Designing a minibinder against the response regulatory domain of Ppk18

An arginine on a loop was the landmark of this target site, offering a long, partly nonpolar side chain with a positive charge at its tip. Nearby helices presented a mix of acidic, basic, polar and hydrophobic residues. The target was the response regulatory domain of the serine/threonine-protein kinase Ppk18 from Schizosaccharomyces pombe, and its partner was a helical minibinder of 94 residues. All structures and binding effects described here were computed, and none was measured.

Target sequence: KALICVSKLNLFSELIKLLKSYKFQVSIVTDEDKMLRTLMADEKFSIIFLQLDLTRVSGVSILKIVRSSNCANRNTPAIALTPTRIDINAAIPRMFDGRLYLPINAFLLRGYIARLC

Starting binder: SREERAARMIAFLEKIAFGSDDPEEAARTLLRILRKEKDSFIRRIAVYYIQYNISRVKDKRVRKRLIRDLQRLTSRSKKLRKIVRKHARRYEND

Co-folded model of the target and the binder:
């Protein structure tokens, strides 16, 4: 089961299609209030796709809270999503297990799934 | 706008919560901000940021005091009480 945390769902429709084609059950959260509640609840996901540049709270901050918590998803693999390559020289936050940009590179996505799941 | 204020305030909270190597001081500063803040979303984020710092405090007495302070400041909100109680249960045997 995969969790997708994004602010605008229509930008990530290809990610959803690809994950479903890989037989993932996909859960989607677009409400920033619900993102932390979902990750801190009892449901464990196999992988998380988390947008970094959310509207009110950063994806980095969300993952920091999850990683420091005693919750089911404390160690769940997390892939950073950025809608564009805004700064190619920006350091990737070390706590993320990978990153994806739009348009979704299916080859890269499959590699993350094979390695992390 | 409310959205712009929330973004600015949350960026400020992030700097306090994640930019300090003193989790007790960070938690106390965030508690002072929580006391005055009225926006429900900003208050929820502040609670998570306070809990992040409380979990990094080593002194059990200080940690228990900070948890009690957080419980007091969130007692009027059913949603915040639930979040705060779940975290507090981790430290019941301190």
């Amino acid at each position: 089961k995969a969790l997708i945390c994004v602010s605008k769902l229509n930008l990530f429709s290809e990610l959803i299609k690809l994950l479903k084609s890989y037989k993932f059950q996909v859960s989607i959260v677009t409400d920033e209030d619900k993102m932390l509640r979902t990750l801190m609840a009892d449901e464990k996901f196999s992988i998380i796709f988390l947008q970094l540049d959310l509207t009110r709270v950063s994806g980095v901050s969300i993952l920091k809270i999850v990683r420091s918590s005693n919750c089911a998803n404390r160690n769940t693999p997390a892939i950073a999503l950025t809608p564009t390559r805004i700064d190619i020289n920006a350091a990737i936050p070390r706590m993320f297990d990978g990153r994806l940009y739009l348009p979704i590179n299916a080859f890269l996505l499959r590699g993350y799934i094979a390695r992390l799941c | 706008s409310r959205e712009e204020r929330a973004a600015r305030m949350i960026a400020f909270l992030e700097k306090i919560a994640f930019g300090s190597d003193d989790p007790e001081e960070a938690a106390r500063t965030l508690l002072r901000i929580l006391r005055k803040e009225k926006d429900s979303f900003i208050r929820r984020i502040a609670v998570y940021y306070i809990q992040y710092n409380i979990s990094r405090v080593k002194d059990k007495r200080v940690r228990k005091r900070l948890i009690r302070d957080l419980q007091r400041l969130t007692s009027r909100s059913k949603k915040l009480r639930k979040i705060v109680r779940k975290h507090a249960r981790r430290y019941e045997n301190d």

In the starting model, the binder's Glu3, Ala6 and Ile10 on helix 1 and Phe41 on helix 3 gathered around that arginine, the target's Arg56. The rest of the interface came from those helices and helix 5. Each round mutated the best design so far, called the parent.

In round 1, the modeled complex suggested that E14P with R44M loosened binding relative to the parent. The binder's Glu14 had hydrogen bonded to the target's Ser58 and Ser61, and its Arg44, on helix 3, had formed a salt bridge with the target's Asp33. Neither replacement could keep those bonds, and proline tends to disrupt a helix. The variant had no reliable pose, so either mutation might have been responsible.

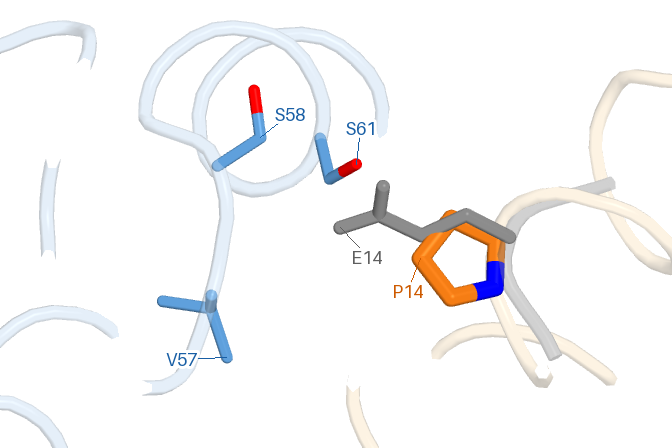
E14P is shown with the old side chain in gray, the new one in orange, and the target's Val57, Ser58 and Ser61 in blue. Throughout, dashed lines are the polar contacts of just the one model drawn; the discussion ignores those that don't recur across predictions.

Following E3Y, F18Y and F41L in round 2, the target was predicted to be bound worse than by the parent. The binder's Glu3 had rested on the target's Arg56, its Phe18 on the target's Ser61 and Lys64, and its Phe41 on the target's Glu32, Asp33 and Arg56. Leucine lacks the flat face of a ring, but the new contacts were uncertain and the three effects could not be separated.

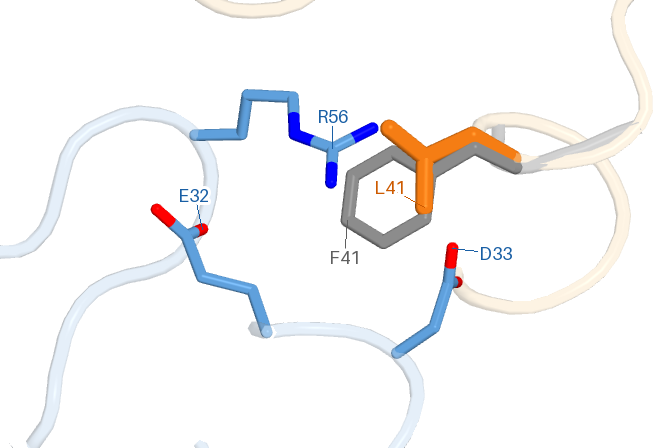
F41L is laid onto the parent's pose beside the target's Glu32, Asp33 and Arg56.

Round 3 combined F41H, K86M and R90T, and by the prediction it probably bound worse than the parent. On helix 5, Lys86 had hydrogen bonded to the backbone of the target's Met40, and Arg90 had leaned on the target's Asn70. Methionine could not donate that bond, and histidine made the ring at 41 smaller and more polar. No dependable pose showed which mattered.

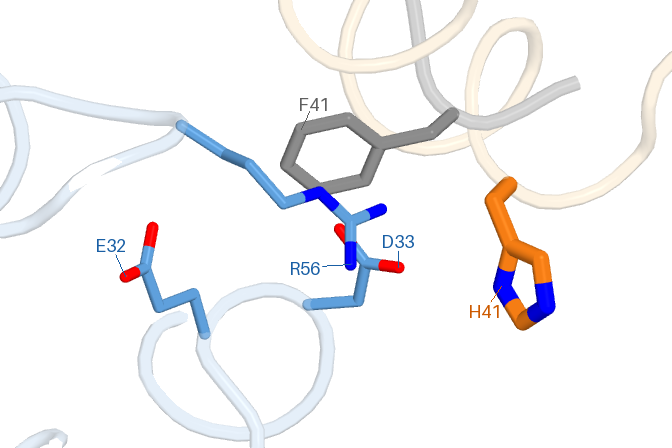
F41H appears with the target's Glu32, Asp33 and Arg56.

With F41Y, R44M and Y52D in place in round 4, predicted binding was weaker than for the parent. These added a hydroxyl at 41, removed the salt bridge at 44, and put a short acid where the binder's Tyr52 had covered the target's Ser68. Any of them could have hurt, and the binder's placement was again unresolved.

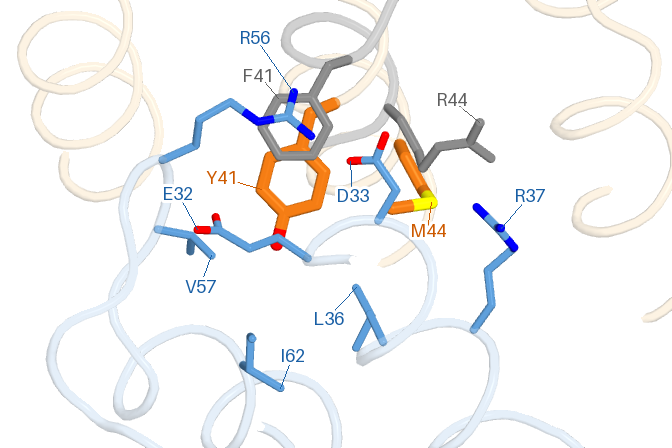
F41Y and R44M are shown among target residues including Glu32, Asp33, Leu36, Arg37 and Arg56.

Round 5 tested F41A alone, and the model suggested that it loosened binding. Although no trustworthy pose emerged, this isolated the binder's Phe41. Its ring had lain against the target's Glu32, Asp33 and Arg56, and a methyl group was probably too small to replace it. Even charged residues have carbon-rich stems that a ring can cover.

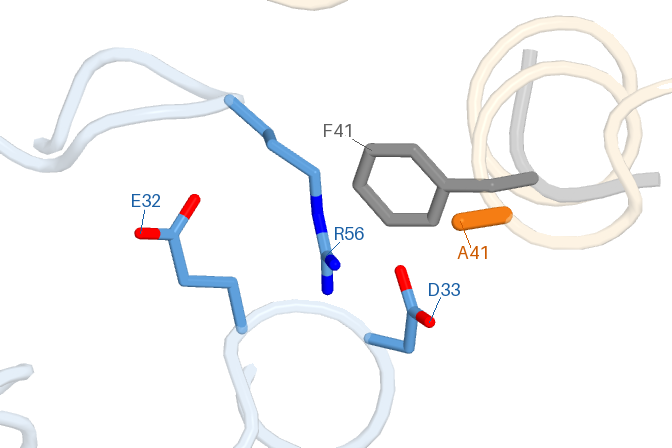
F41A is drawn beside the target's Glu32, Asp33 and Arg56.

After A6M and Y48Q in round 6, the target was expected to be bound less well than by the parent. The binder's Ala6 had sat against the target's Arg56, and its Tyr48, on helix 3, against the target's hydrophobic Leu36 and Ile65. Methionine may have crowded the first spot, or glutamine may have been too polar for the second, but the pose was too uncertain to tell.

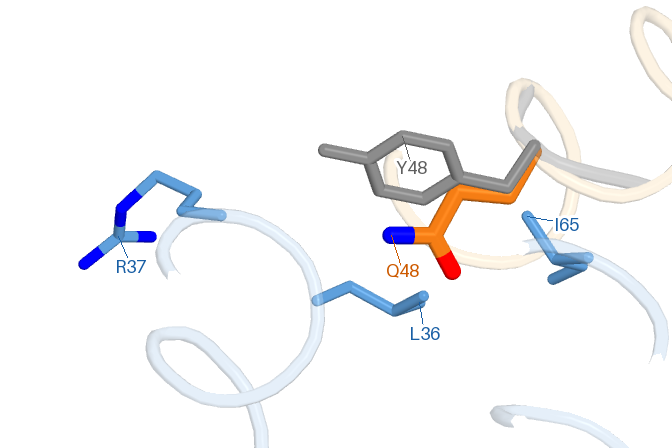
Y48Q is overlaid on the parent's pose near the target's Leu36, Arg37 and Ile65.

Relative to the parent, E14N in round 7 probably bound worse, according to the model. Asparagine can form hydrogen bonds, but it is neutral and one carbon shorter than glutamate. With no settled pose, the inference was that glutamate's reach or charge suited the surface around the target's Ser58 and Ser61.

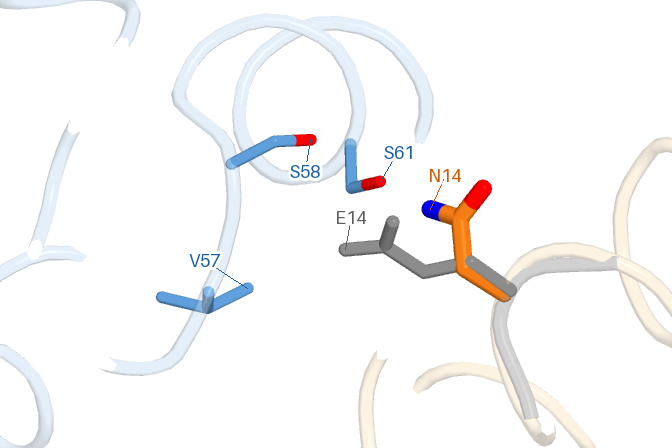
E14N is laid onto the parent's pose next to the target's Val57, Ser58 and Ser61.

With Y48F and R90Q in round 8, computed binding was weaker than for the parent. Phenylalanine kept the ring that had met the target's Leu36 and Ile65, while glutamine shortened the side chain facing the target's Asn70. Neither old residue had shown a hydrogen bond to the target, and the new contacts were unresolved, so the loss had no clear explanation.

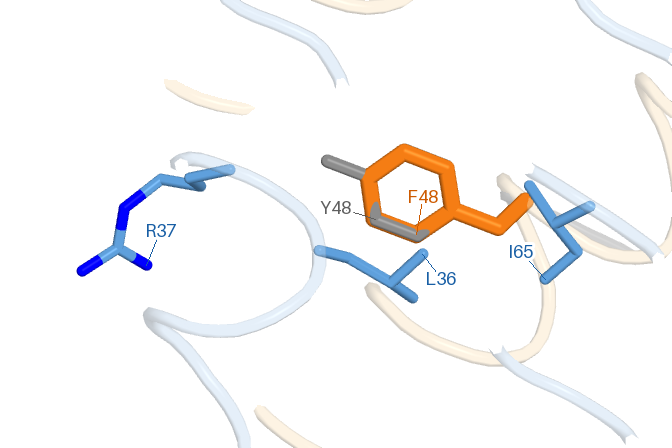
Y48F is superimposed on the parent's pose with the target's Leu36, Arg37 and Ile65.

In round 9, modeling suggested that F41R loosened binding versus the parent. An arginine might have paired with the target's Glu32 or Asp33, but it also brought a like charge toward the target's Arg56 and gave up the ring. The variant could not be placed reliably. As with alanine, lost aromatic packing was a plausible cause, and the starting design remained the parent.

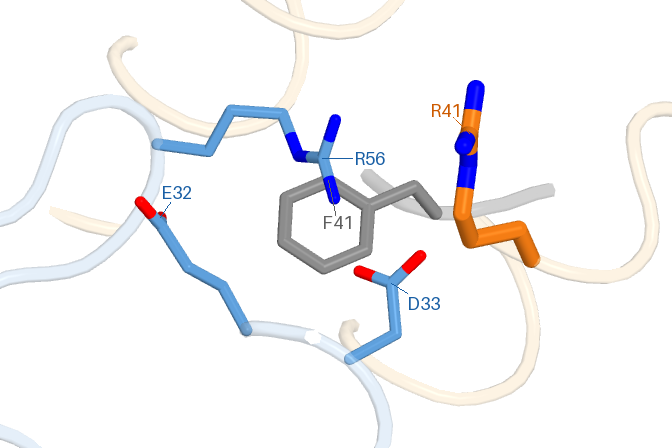
F41R is shown with the target's Glu32, Asp33 and Arg56.

Following A7K and D94S in round 10, the target was predicted to be bound better than by the parent. On helix 1, Ala7 had only grazed the target's Thr55 and Arg56, and Lys7 only grazed Thr55. The binder's terminal residue 94 made no lasting contact in either form. The contacts did not explain the gain, and both mutations were carried forward.

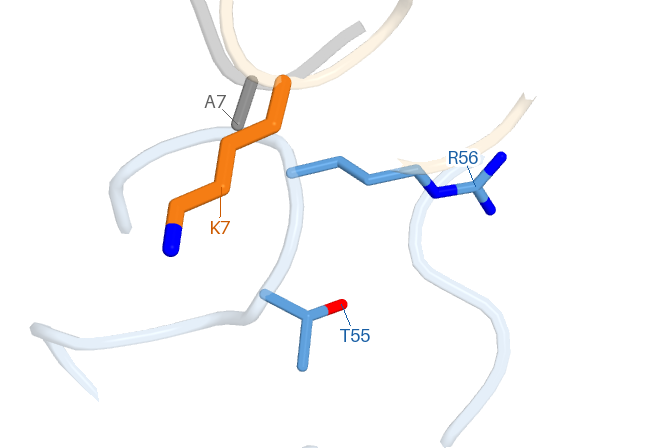
A7K appears near the target's Thr55 and Arg56.

Round 11 introduced K86Y and R90L, which in the prediction probably bound better than the parent. The binder gave up its hydrogen bond to the target's Met40 and its packing against Asn70, which both new side chains merely brushed. However, the pose shifted. The binder's Ala6 settled against the target's Arg56, and its Lys7 hydrogen bonded to the backbones of the target's Leu54 and Arg56. Meanwhile the binder's Ile10 left the target's Arg56, its Phe18 left Ser61, and its Glu14 lost the bond to the Ser58 backbone. The gain may have come from this rearrangement, and the variant became the parent.

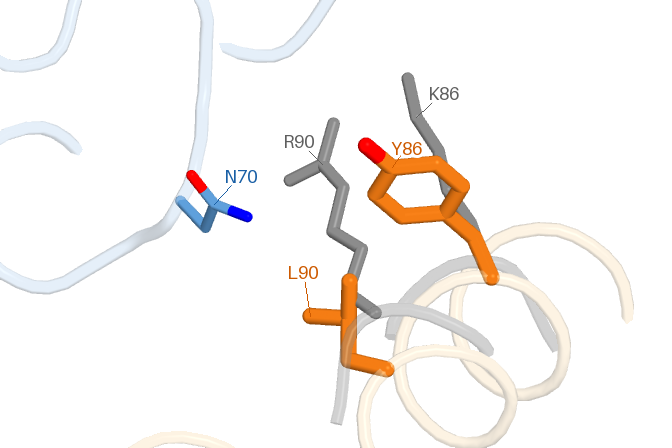
K86Y and R90L are shown near the target's Asn70, with the old binder laid onto the new pose.

With F18Y in place in round 12, predicted binding was far stronger than for the parent. On helix 1, Phe18 had by now been lying against the target's Lys64 and Ser68. Tyr18 kept the Lys64 contact and hydrogen bonded to Ser68, although the binder's Glu14 lost a salt bridge to Lys64. The added hydroxyl probably supplied the gain by finding a polar partner while the ring kept packing. The same mutation had been part of the weaker variant in round 2, where its companions or the different parent may have hidden its value. Tyr18 was kept.

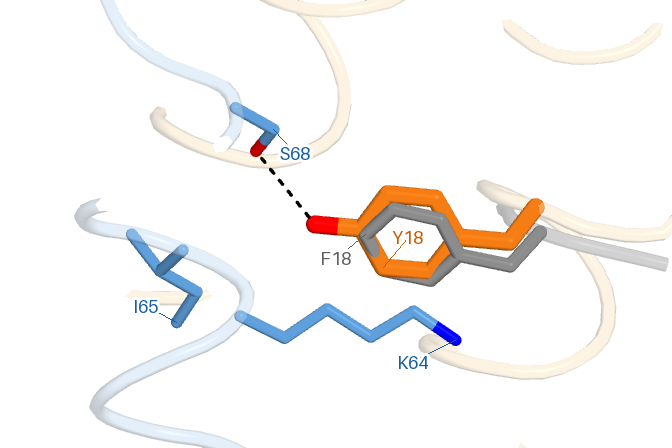
F18Y is drawn with the target's Lys64, Ile65 and Ser68.

In round 13, the modeled complex suggested that A6G with F41Y greatly loosened binding. Glycine removed the methyl group that had touched the target's Arg56, and it also tends to weaken helices. Tyrosine added a hydroxyl to a ring that had fitted among the target's Glu32, Asp33, Arg56 and Val57, perhaps with no room to spare. No credible pose was found, and neither mutation could be blamed alone.

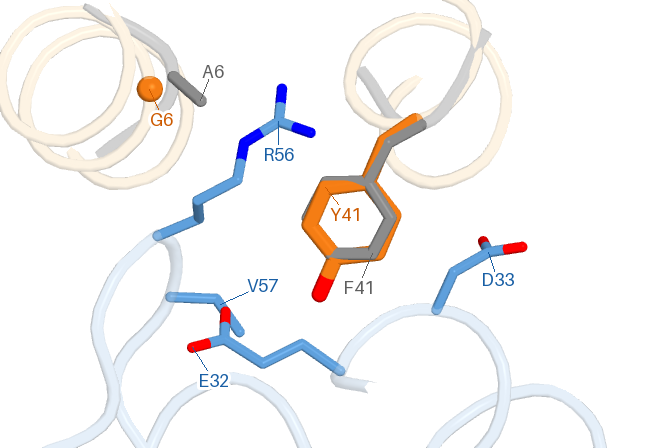
F41Y and A6G appear beside the target's Glu32, Asp33, Arg56 and Val57.

After K7W, Y18Q and Y52H in round 14, the target was expected to be bound far worse than by the parent. The parent's Lys7 had run along the target's loop from Leu54 to Arg56 and formed a salt bridge with Asp53, which a bulky, neutral tryptophan could not reproduce. The other mutations replaced the binder's tyrosines at the target's Ser68. The new pose was uncertain, and the damage could have arisen in either region.

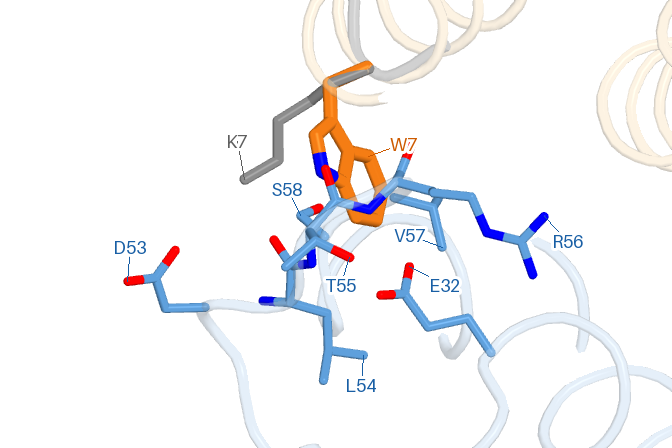
K7W is laid onto the parent's pose near the target's Glu32 and the stretch from Asp53 to Ser58.

Round 15 made M9K and S75R, and by the model the variant probably bound about the same as the parent. Neither binder position, 9 on helix 1 or 75 in a loop, held a steady contact before or after. The binder's Lys7 picked up the target's Val57 but lost its backbone bond to Arg56, and the binder's Ala6 also slipped off that arginine. The parent was retained.

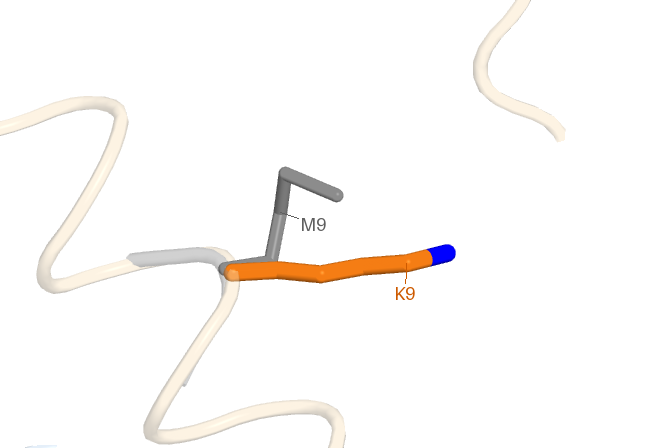
M9K is shown with no target residue close enough to be drawn.

With R44L, Y86K and L90R in round 16, computed binding was stronger than for the parent. The binder's Arg44 had paired with the target's Asp33 but sat near the like charge of Arg37. Leu44 packed against both and against Leu36, while the binder's Lys79 took up a salt bridge with Asp33 and touched Arg37. The restored Lys86 formed a salt bridge with the target's Asp42, and Arg90 lay against the target's Asn70 and hydrogen bonded to its backbone. These two mutations reversed round 11, so their value may have depended on context, or Leu44 may have carried the gain. All three were kept.

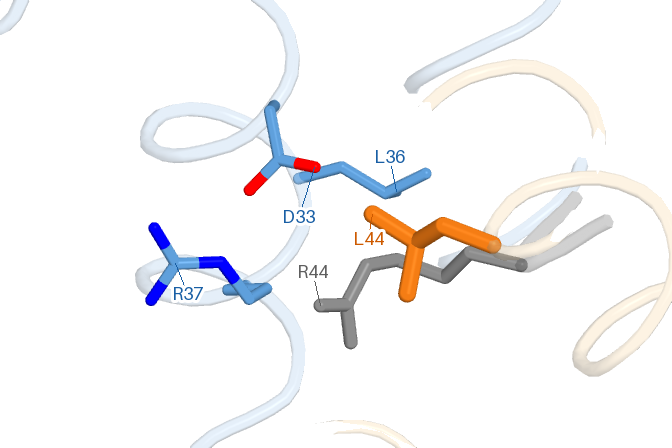
R44L is drawn with the target's Asp33, Leu36 and Arg37.

This last variant was the best overall and was predicted to bind far better than the start, from which it differed by A7K, F18Y, R44L and D94S.

Final binder: SREERAKRMIAFLEKIAYGSDDPEEAARTLLRILRKEKDSFIRLIAVYYIQYNISRVKDKRVRKRLIRDLQRLTSRSKKLRKIVRKHARRYENS

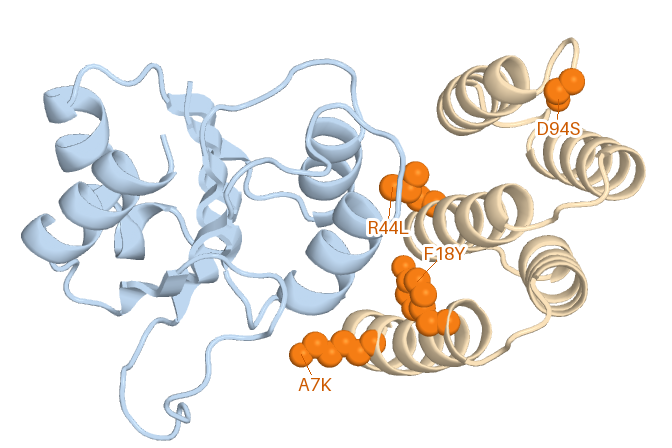
The whole final complex shows the target in pale blue, the binder in pale orange, and the side chains that differ from the start as orange spheres.

The predictions most clearly favored a binder with phenylalanine at 41 against the target's Arg56 and nearby acids, glutamate at 14 facing Ser61, and tyrosine at 18 bonding to Ser68. With support only from combined mutations, they also favored a small alanine at 6, lysine at 7 along the target's loop, and tyrosines at 48 and 52 over its helices. Leucine at 44 fared well alongside basic residues at 79, 86 and 90. The changes to avoid were alanine or arginine at 41 and asparagine at 14. No variant that replaced Phe41 or Glu14 matched its parent's predicted binding, and neither did those that put proline or glycine into helix 1.